# Mutating an antibody Fv against trigger factor

The target is the FKBP-type PPIase domain of trigger factor from Clavibacter michiganensis subsp. michiganensis.

Target sequence: GDFVQIDLTATIGGNAVDTASGISYELGSGDLIDGIDEALESLTAGESTTFESKLLGGDNEGETAEIAVTVQSVKERELP

Starting heavy and light chains, each numbered sequentially: VH: EVTLKESGPALVKPTQTLTLTCTFSGFPLSKIASADGWIRQPPGKALEWLANIFLNGRKRYNPSLKNRLTISKDTSKNQVVLTMTNMDPVDTATYYCARADDGIIDVWGQGTMVTVSS VL: DIQMTQSPSSLSASVGDRVTITCLASEDIGNNLAWYQQKPGKAPKLLIYAADTLESGVPSRFSGSGSGTDYTLTISSLQPEDFATYYCQQYFTSKYTFGGGTKVEIK

In silico complex, binder last:
Amino acid sequence: GDFVQIDLTATIGGNAVDTASGISYELGSGDLIDGIDEALESLTAGESTTFESKLLGGDNEGETAEIAVTVQSVKERELP
Amino acid sequence: EVTLKESGPALVKPTQTLTLTCTFSGFPLSKIASADGWIRQPPGKALEWLANIFLNGRKRYNPSLKNRLTISKDTSKNQVVLTMTNMDPVDTATYYCARADDGIIDVWGQGTMVTVSS
Amino acid sequence: DIQMTQSPSSLSASVGDRVTITCLASEDIGNNLAWYQQKPGKAPKLLIYAADTLESGVPSRFSGSGSGTDYTLTISSLQPEDFATYYCQQYFTSKYTFGGGTKVEIK
Repeated sequence: GDFVQIDLTATIGGNAVDTASGISYELGSGDLIDGIDEALESLTAGESTTFESKLLGGDNEGETAEIAVTVQSVKERELP
Repeated sequence: EVTLKESGPALVKPTQTLTLTCTFSGFPLSKIASADGWIRQPPGKALEWLANIFLNGRKRYNPSLKNRLTISKDTSKNQVVLTMTNMDPVDTATYYCARADDGIIDVWGQGTMVTVSS
Repeated sequence: DIQMTQSPSSLSASVGDRVTITCLASEDIGNNLAWYQQKPGKAPKLLIYAADTLESGVPSRFSGSGSGTDYTLTISSLQPEDFATYYCQQYFTSKYTFGGGTKVEIK
């Protein structure tokens, strides 16, 4: 599938508990947090959305966080 | 603050199954885009990625070895386990466990040498 | 699968030399490229990520450049502690691949 360059921020009670910037993510892969593929469904470069998801590990495991995702760019996998 | 330590047999016989365990000291995997995994290096040769397991349980395997590899995690023990079947002398290598943050490998174990010999 | 071709496989250089190592990806990986240094008997150490960003604590004589398929690691003035093997790695996909390595030896 297509790849997107994305930024993510997870917050609990207004406090950021995780951030990731410039991630290369394959749409539909399921390699990240639940809900991400649905959230990205209609986004294009520069667009953002938020969704809730349950954190799976660390100090906040089991807690629901608000996940902000921004699409920086859309990359098609180019073959020679 | 996060350290990784490999354990498992130093010697295995051809056709046997290798099981390696990586134990984490410090924080367990908690970042959305991070994964724990395994990389090997035969003596005098290049690094070869083997497998990763992500926080959500998704697994990725080196395609050339996928029929021989199984990766799993036990979060209660802070451990990641690699199983590699049908070992052969060409699989003799140092095996590293490693943590990738957004695909960038920033924490490596010290490595454990596995020799496959009769 | 994305193949990484690294050149040269080895080189000999003197302290103070400018050293350049190249890495070619079989397809466009953008800036999803890292460089590692490995000394004998030790695990690799991250030097550069995102093609050109130095990891904290890495001396400024190391630099990275490139995008798309062609990438370069440069050591502007080689020091005694830089004699090591260097590897590139793509992380565009979650099935990471490494270059074959470049061994930098004392001339």

Every structure and binding effect described here is computed rather than measured.

## Trial 1

Q: If the starting design acquires light Asn31→Thr and light Phe92→Thr, which way is binding predicted to move?

A: Downward, most likely. Neither design can be placed reliably on the target, so no contacts explain the drop. The starting design remains the running best.

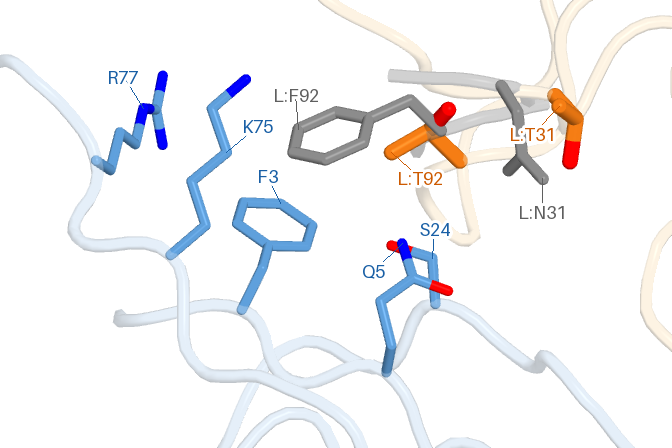
Light Asn31→Thr and Phe92→Thr, with old side chains gray, new ones orange, and target residues including Phe3, Gln5 and Lys75 blue. The close-ups each come from a single predicted structure, whose polar contacts are dashed; only those that persist from model to model count as bonds in the text.

## Trial 2

Q: Should heavy Arg58→Asn be considered a downgrade from the running best?

A: No, it is a large predicted upgrade and is carried forward. The Fv now takes a well-defined position, with heavy Asn58 in CDR-H2 hydrogen-bonding to target Asp31 and to the backbone of target Ser29 and Gly30. A short amide that both donates and accepts hydrogen bonds probably suits this loop better than a long, flexible arginine.

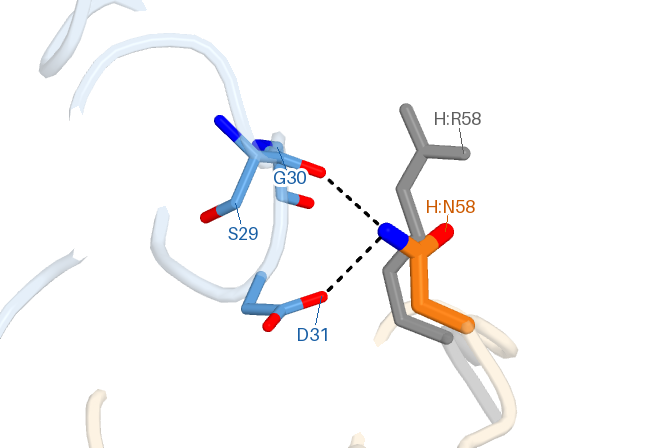
Heavy Arg58→Asn beside target Ser29, Gly30 and Asp31.

## Trial 3

Q: Would light Asp28→Gln disrupt binding to the target?

A: Yes, predicted binding suffers, so aspartate stays. Light Asp28 in CDR-L1 rests against target Lys75 and hydrogen-bonds to it through its own backbone, whereas glutamine makes no lasting contact. The negative charge may help hold this loop near the lysine.

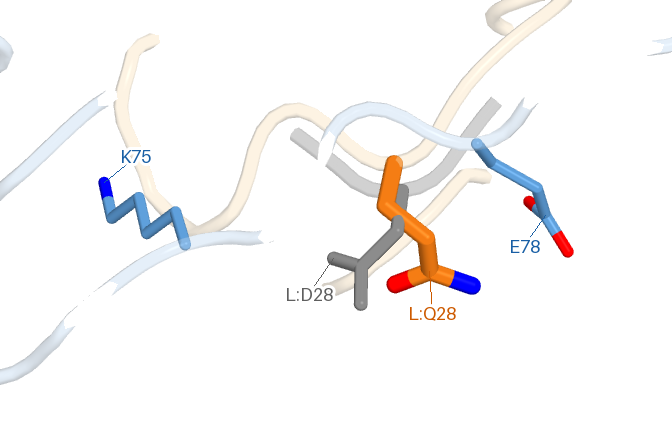
Light Asp28→Gln with target Lys75 and Glu78.

## Trial 4

Q: Does heavy Phe27→Thr compromise binding relative to the running best?

A: No, the two are predicted to be about level, and the running best is unchanged. Neither side chain at this CDR-H1 position consistently reaches the target. Elsewhere, light Glu27 gains contact with target Arg77, without evident benefit.

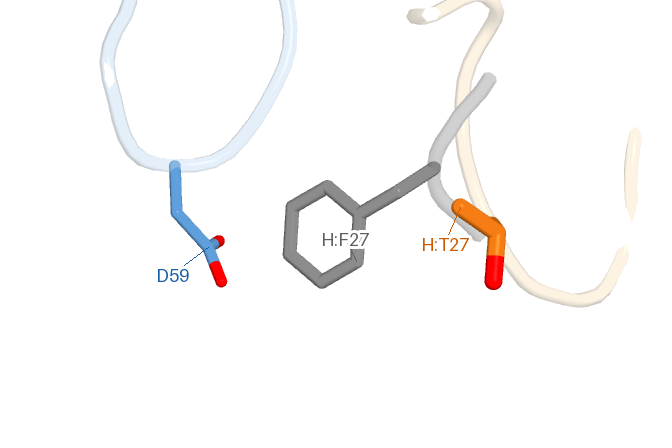
Heavy Phe27→Thr with target Asp59.

## Trial 5

Q: What do heavy Asn58→Leu and light Phe92→Ile do to the strength of the complex?

A: They weaken it greatly in the model, and neither is kept. The Fv no longer has a dependable placement. Leucine cannot reproduce the side-chain hydrogen bonds of heavy Asn58. Light Phe92 in CDR-L3 lies against target Phe3 and Lys75, its backbone bonding to target Ser24, and isoleucine lacks its flat ring. Either change could contribute to the loss.

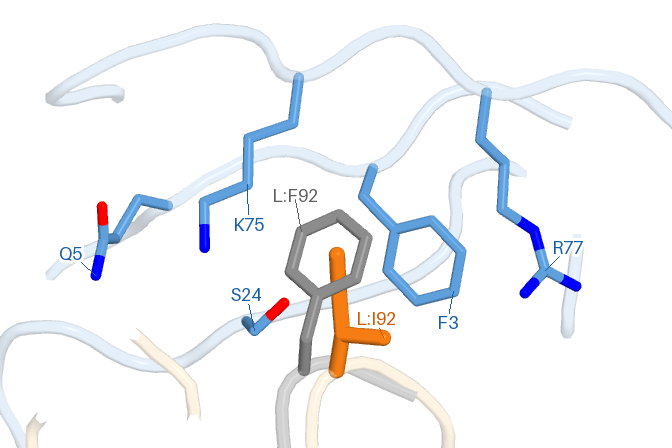
Light Phe92→Ile with target Phe3, Ser24 and Lys75.

## Trial 6

Q: Does binding get worse or better with heavy Lys31→Leu and heavy Asn58→Arg?

A: Much worse, the prediction says, so both are dropped. No clear binding arrangement emerges. In the running best, heavy Lys31 in CDR-H1 only grazes target Asp18, while heavy Asn58 bonds to the loop around target Asp31. Undoing trial 2 is the likelier cause, though the leucine is not tested alone.

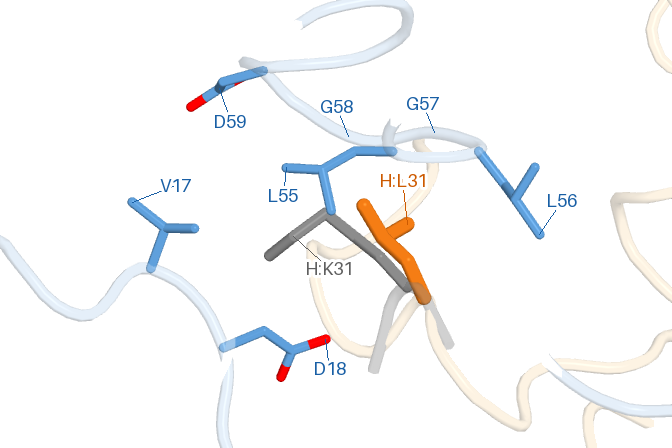
Heavy Lys31→Leu with target Val17, Asp18 and the stretch from Leu55 to Asp59.

## Trial 7

Q: Suppose the running best acquires heavy Phe54→Tyr. In which direction would binding move?

A: Downward, by the prediction, so phenylalanine stays. Both rings at this CDR-H2 position sit against target Asp31, and the variant even adds contact between heavy Leu55 and target Gly57. The contacts do not explain the decline.

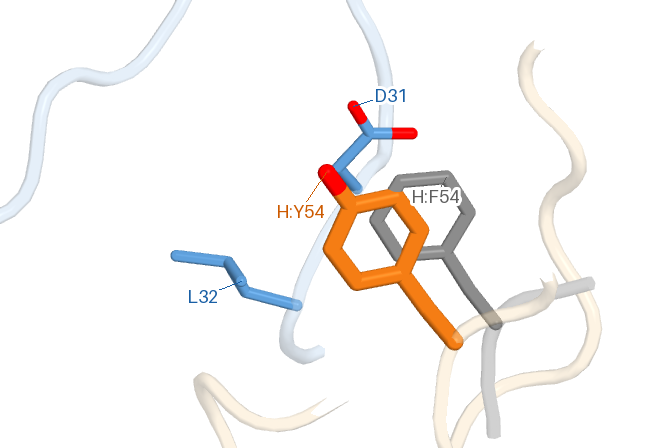
Heavy Phe54→Tyr beside target Asp31 and Leu32.

## Trial 8

Q: Does the heavy Asn58→Ser variant count as a downgrade from the running best?

A: Yes, it is a large predicted downgrade and is set aside. The Fv's position becomes uncertain. Serine is polar, but its hydroxyl probably lacks the reach and bonding capacity to engage both target Asp31 and the neighboring backbone as asparagine does.

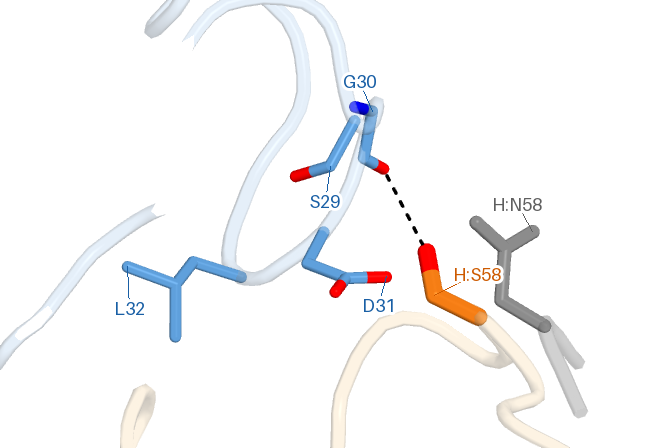
Heavy Asn58→Ser with the target loop from Ser29 to Leu32.

## Trial 9

Q: Would heavy Asn58→Phe disrupt binding to the target?

A: Yes, modelled binding is badly disrupted, and asparagine is retained. Again no reliable complex emerges. Phenylalanine is bulky and offers no side-chain hydrogen bonds to target Ser29, Gly30 or Asp31, so it seems a poor match for this polar site.

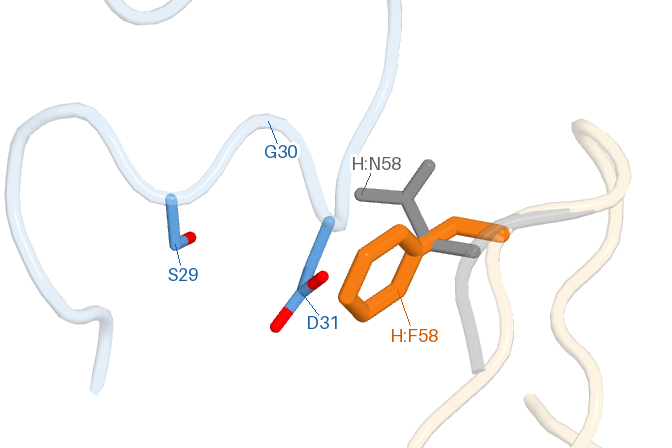
Heavy Asn58→Phe, overlaid on the earlier design's pose, with target Ser29, Gly30 and Asp31.

## Trial 10

Q: Does light Asn32→Tyr compromise binding relative to the running best?

A: No, it is a predicted improvement and joins the running best. Asparagine at this CDR-L1 position only hydrogen-bonds to target Gln5. Tyrosine keeps that bond, adds one to the backbone of target Gly22, and lies across target Gly22, Ile23 and Ser24. Glycine's lack of a side chain probably lets the ring settle close to the strand.

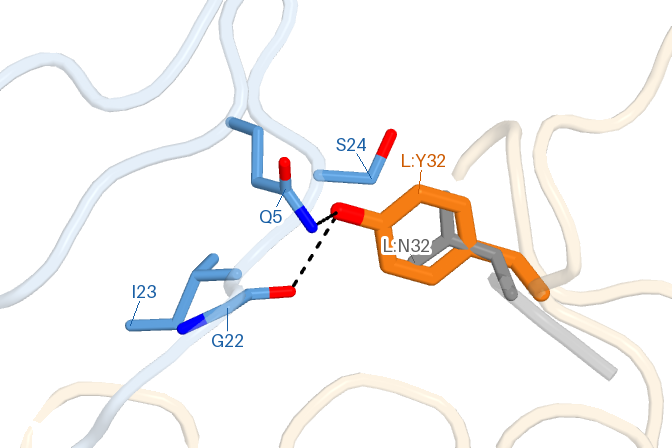
Light Asn32→Tyr with target Gln5, Gly22, Ile23 and Ser24.

## Trial 11

Q: What does heavy Ala33→Ile do to the strength of the complex?

A: It is predicted to weaken it, so alanine stays. Heavy Ala33 in CDR-H1 just brushes target Ile23 and Leu32, while isoleucine presses against both and against target Ala20. More contact does not help here, perhaps because the branched side chain crowds a tight space.

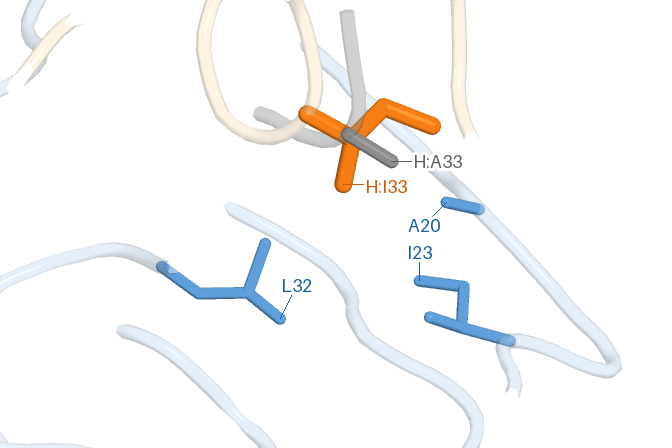
Heavy Ala33→Ile with target Ala20, Ile23 and Leu32.

## Trial 12

Q: Is binding worse or better with heavy Asn58→Arg and light Lys95→Leu?

A: Worse, according to the model, and neither is adopted. Arginine forms a salt bridge with target Asp31 but gives up asparagine's bond to the backbone of target Ser29. Light position 95 in CDR-L3 has no persistent contact either way. This suggests that charge pairing cannot replace the backbone bond, although the light mutation could also matter indirectly.

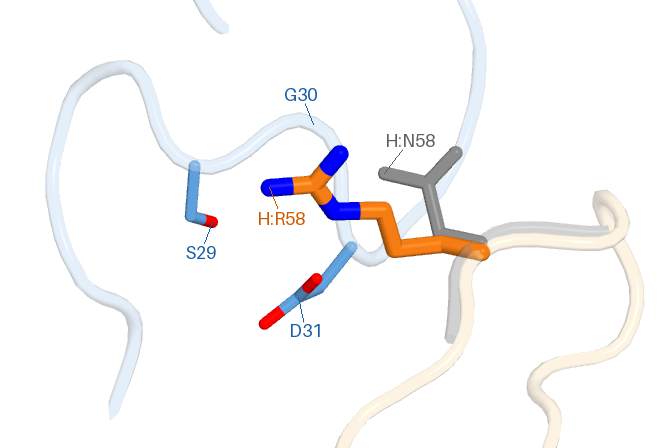
Heavy Asn58→Arg beside target Ser29, Gly30 and Asp31.

## Trial 13

Q: If the running best takes on heavy Leu55→Ile and light Tyr32→Ala, which way would binding move?

A: Sharply downward in the prediction, so both are discarded. Either residue at heavy position 55 in CDR-H2 meets target Leu56, but alanine loses all of tyrosine's contacts with target Gln5 and Gly22 through Ser24. Light Asp28 also loses a salt bridge to target Lys75, while the backbone of light Gly30 gains a bond to target Gln5. The missing ring is the likelier cause, but its effect is not isolated.

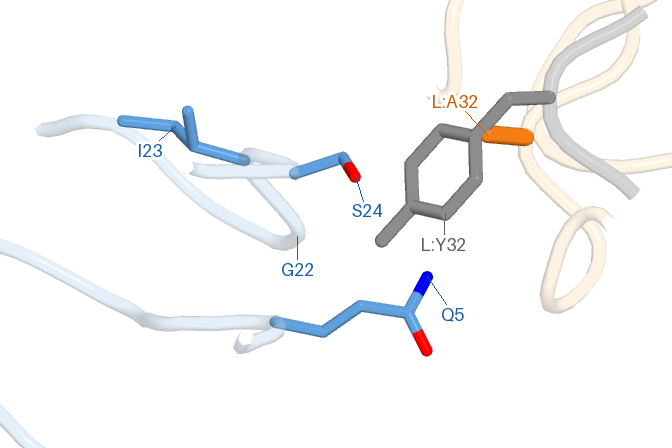
Light Tyr32→Ala with target Gln5, Gly22, Ile23 and Ser24.

## Trial 14

Q: Should heavy Asp102→Ser be regarded as a downgrade from the running best?

A: No, it is a computed upgrade and is carried forward. Aspartate at this CDR-H3 position leans on target Ile23, whereas serine only skims target Ala20 and Ile23. Light Tyr32 gains packing against target Gln5, and heavy Lys31 loses packing against target Asp18. The contacts give no clear explanation, but removing a charge from beside a nonpolar patch may reduce the cost of shedding water.

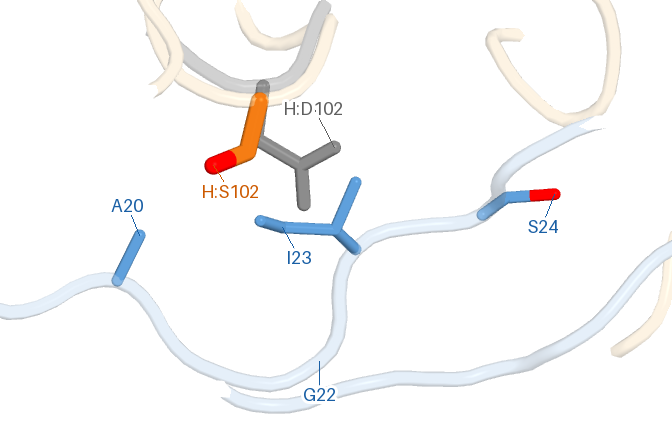
Heavy Asp102→Ser with target Ala20, Gly22, Ile23 and Ser24.

## Trial 15

Q: Would heavy Ser30→Pro together with light Gly30→Leu disrupt binding?

A: No, the pair enhances predicted binding, and both enter the running best. Neither original residue holds a contact with the target. Heavy Pro30 in CDR-H1 makes a backbone-to-backbone hydrogen bond with target Gly58, possibly helped by proline's rigidity. Light Leu30 in CDR-L1 nestles against target Gln5 and Lys75. Heavy Leu55 also reaches target Gly57, while light Tyr32 loses its hydrogen bond to target Gln5. The gain cannot be assigned to either mutation alone.

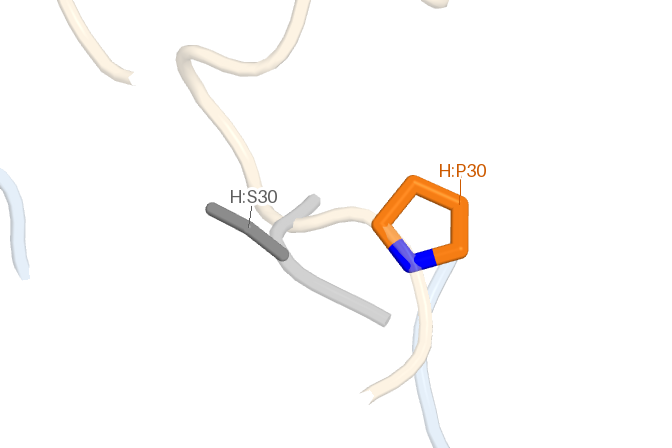
Heavy Ser30→Pro, with no target residue close enough to be drawn.

## Trial 16

Q: Do heavy Pro30→Asn and light Tyr32→Asn compromise binding relative to the running best?

A: Yes, they are expected to, and neither is kept. Heavy Asn30 loses the backbone bond and only grazes target Gly57 and Gly58. Light Asn32 bonds to target Gln5 but gives up tyrosine's packing and its bond to target Gly22. Heavy Leu29 also parts from target Gly58, and light Asp28 trades its salt bridge with target Lys75 for a backbone hydrogen bond. Both mutations plausibly contribute.

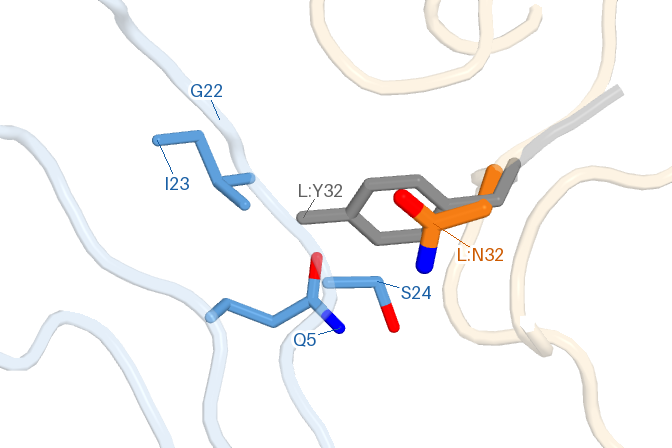
Light Tyr32→Asn with target Gln5, Gly22, Ile23 and Ser24.

## What this target wants from a binder

The overall best is the design from trial 15, predicted to bind far better than the start. It carries heavy Ser30→Pro, Arg58→Asn and Asp102→Ser, with light Gly30→Leu and Asn32→Tyr.

Final sequences: VH: EVTLKESGPALVKPTQTLTLTCTFSGFPLPKIASADGWIRQPPGKALEWLANIFLNGNKRYNPSLKNRLTISKDTSKNQVVLTMTNMDPVDTATYYCARADSGIIDVWGQGTMVTVSS VL: DIQMTQSPSSLSASVGDRVTITCLASEDILNYLAWYQQKPGKAPKLLIYAADTLESGVPSRFSGSGSGTDYTLTISSLQPEDFATYYCQQYFTSKYTFGGGTKVEIK

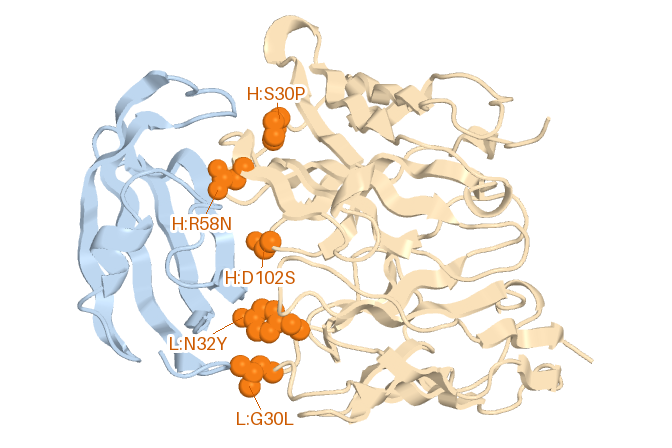
The final complex, with the target pale blue, the binder pale orange and side chains that differ from the start as orange spheres.

At the target loop from Ser29 to Leu32, the predictions favor polar side chains that reach the backbone. Heavy Asn58 is the clearest case, flanked by heavy Asn56 and by heavy Arg60, which also pairs with target Asp31. Nonpolar residues supply further packing: heavy Ile32 against target Leu8, Asp18 and Ile33, and heavy Leu29 and Leu55 along target Leu56 to Gly58, where heavy Pro30 adds its backbone bond.

On the light chain, they favor aromatic rings against the target's strands, with light Tyr32 over target Gly22 to Ser24 and light Phe92 on target Phe3 and Lys75. Light Leu30 covers target Gln5 and Lys75, while acidic light Glu27 and Asp28 pair with target Arg77 and Lys75, respectively.

Near target Ile23, the predictions prefer small, uncharged residues at heavy positions 33 and 102. They argue against tyrosine at heavy 54, glutamine at light 28, a smaller residue at light 32 and, above all, replacing heavy Asn58.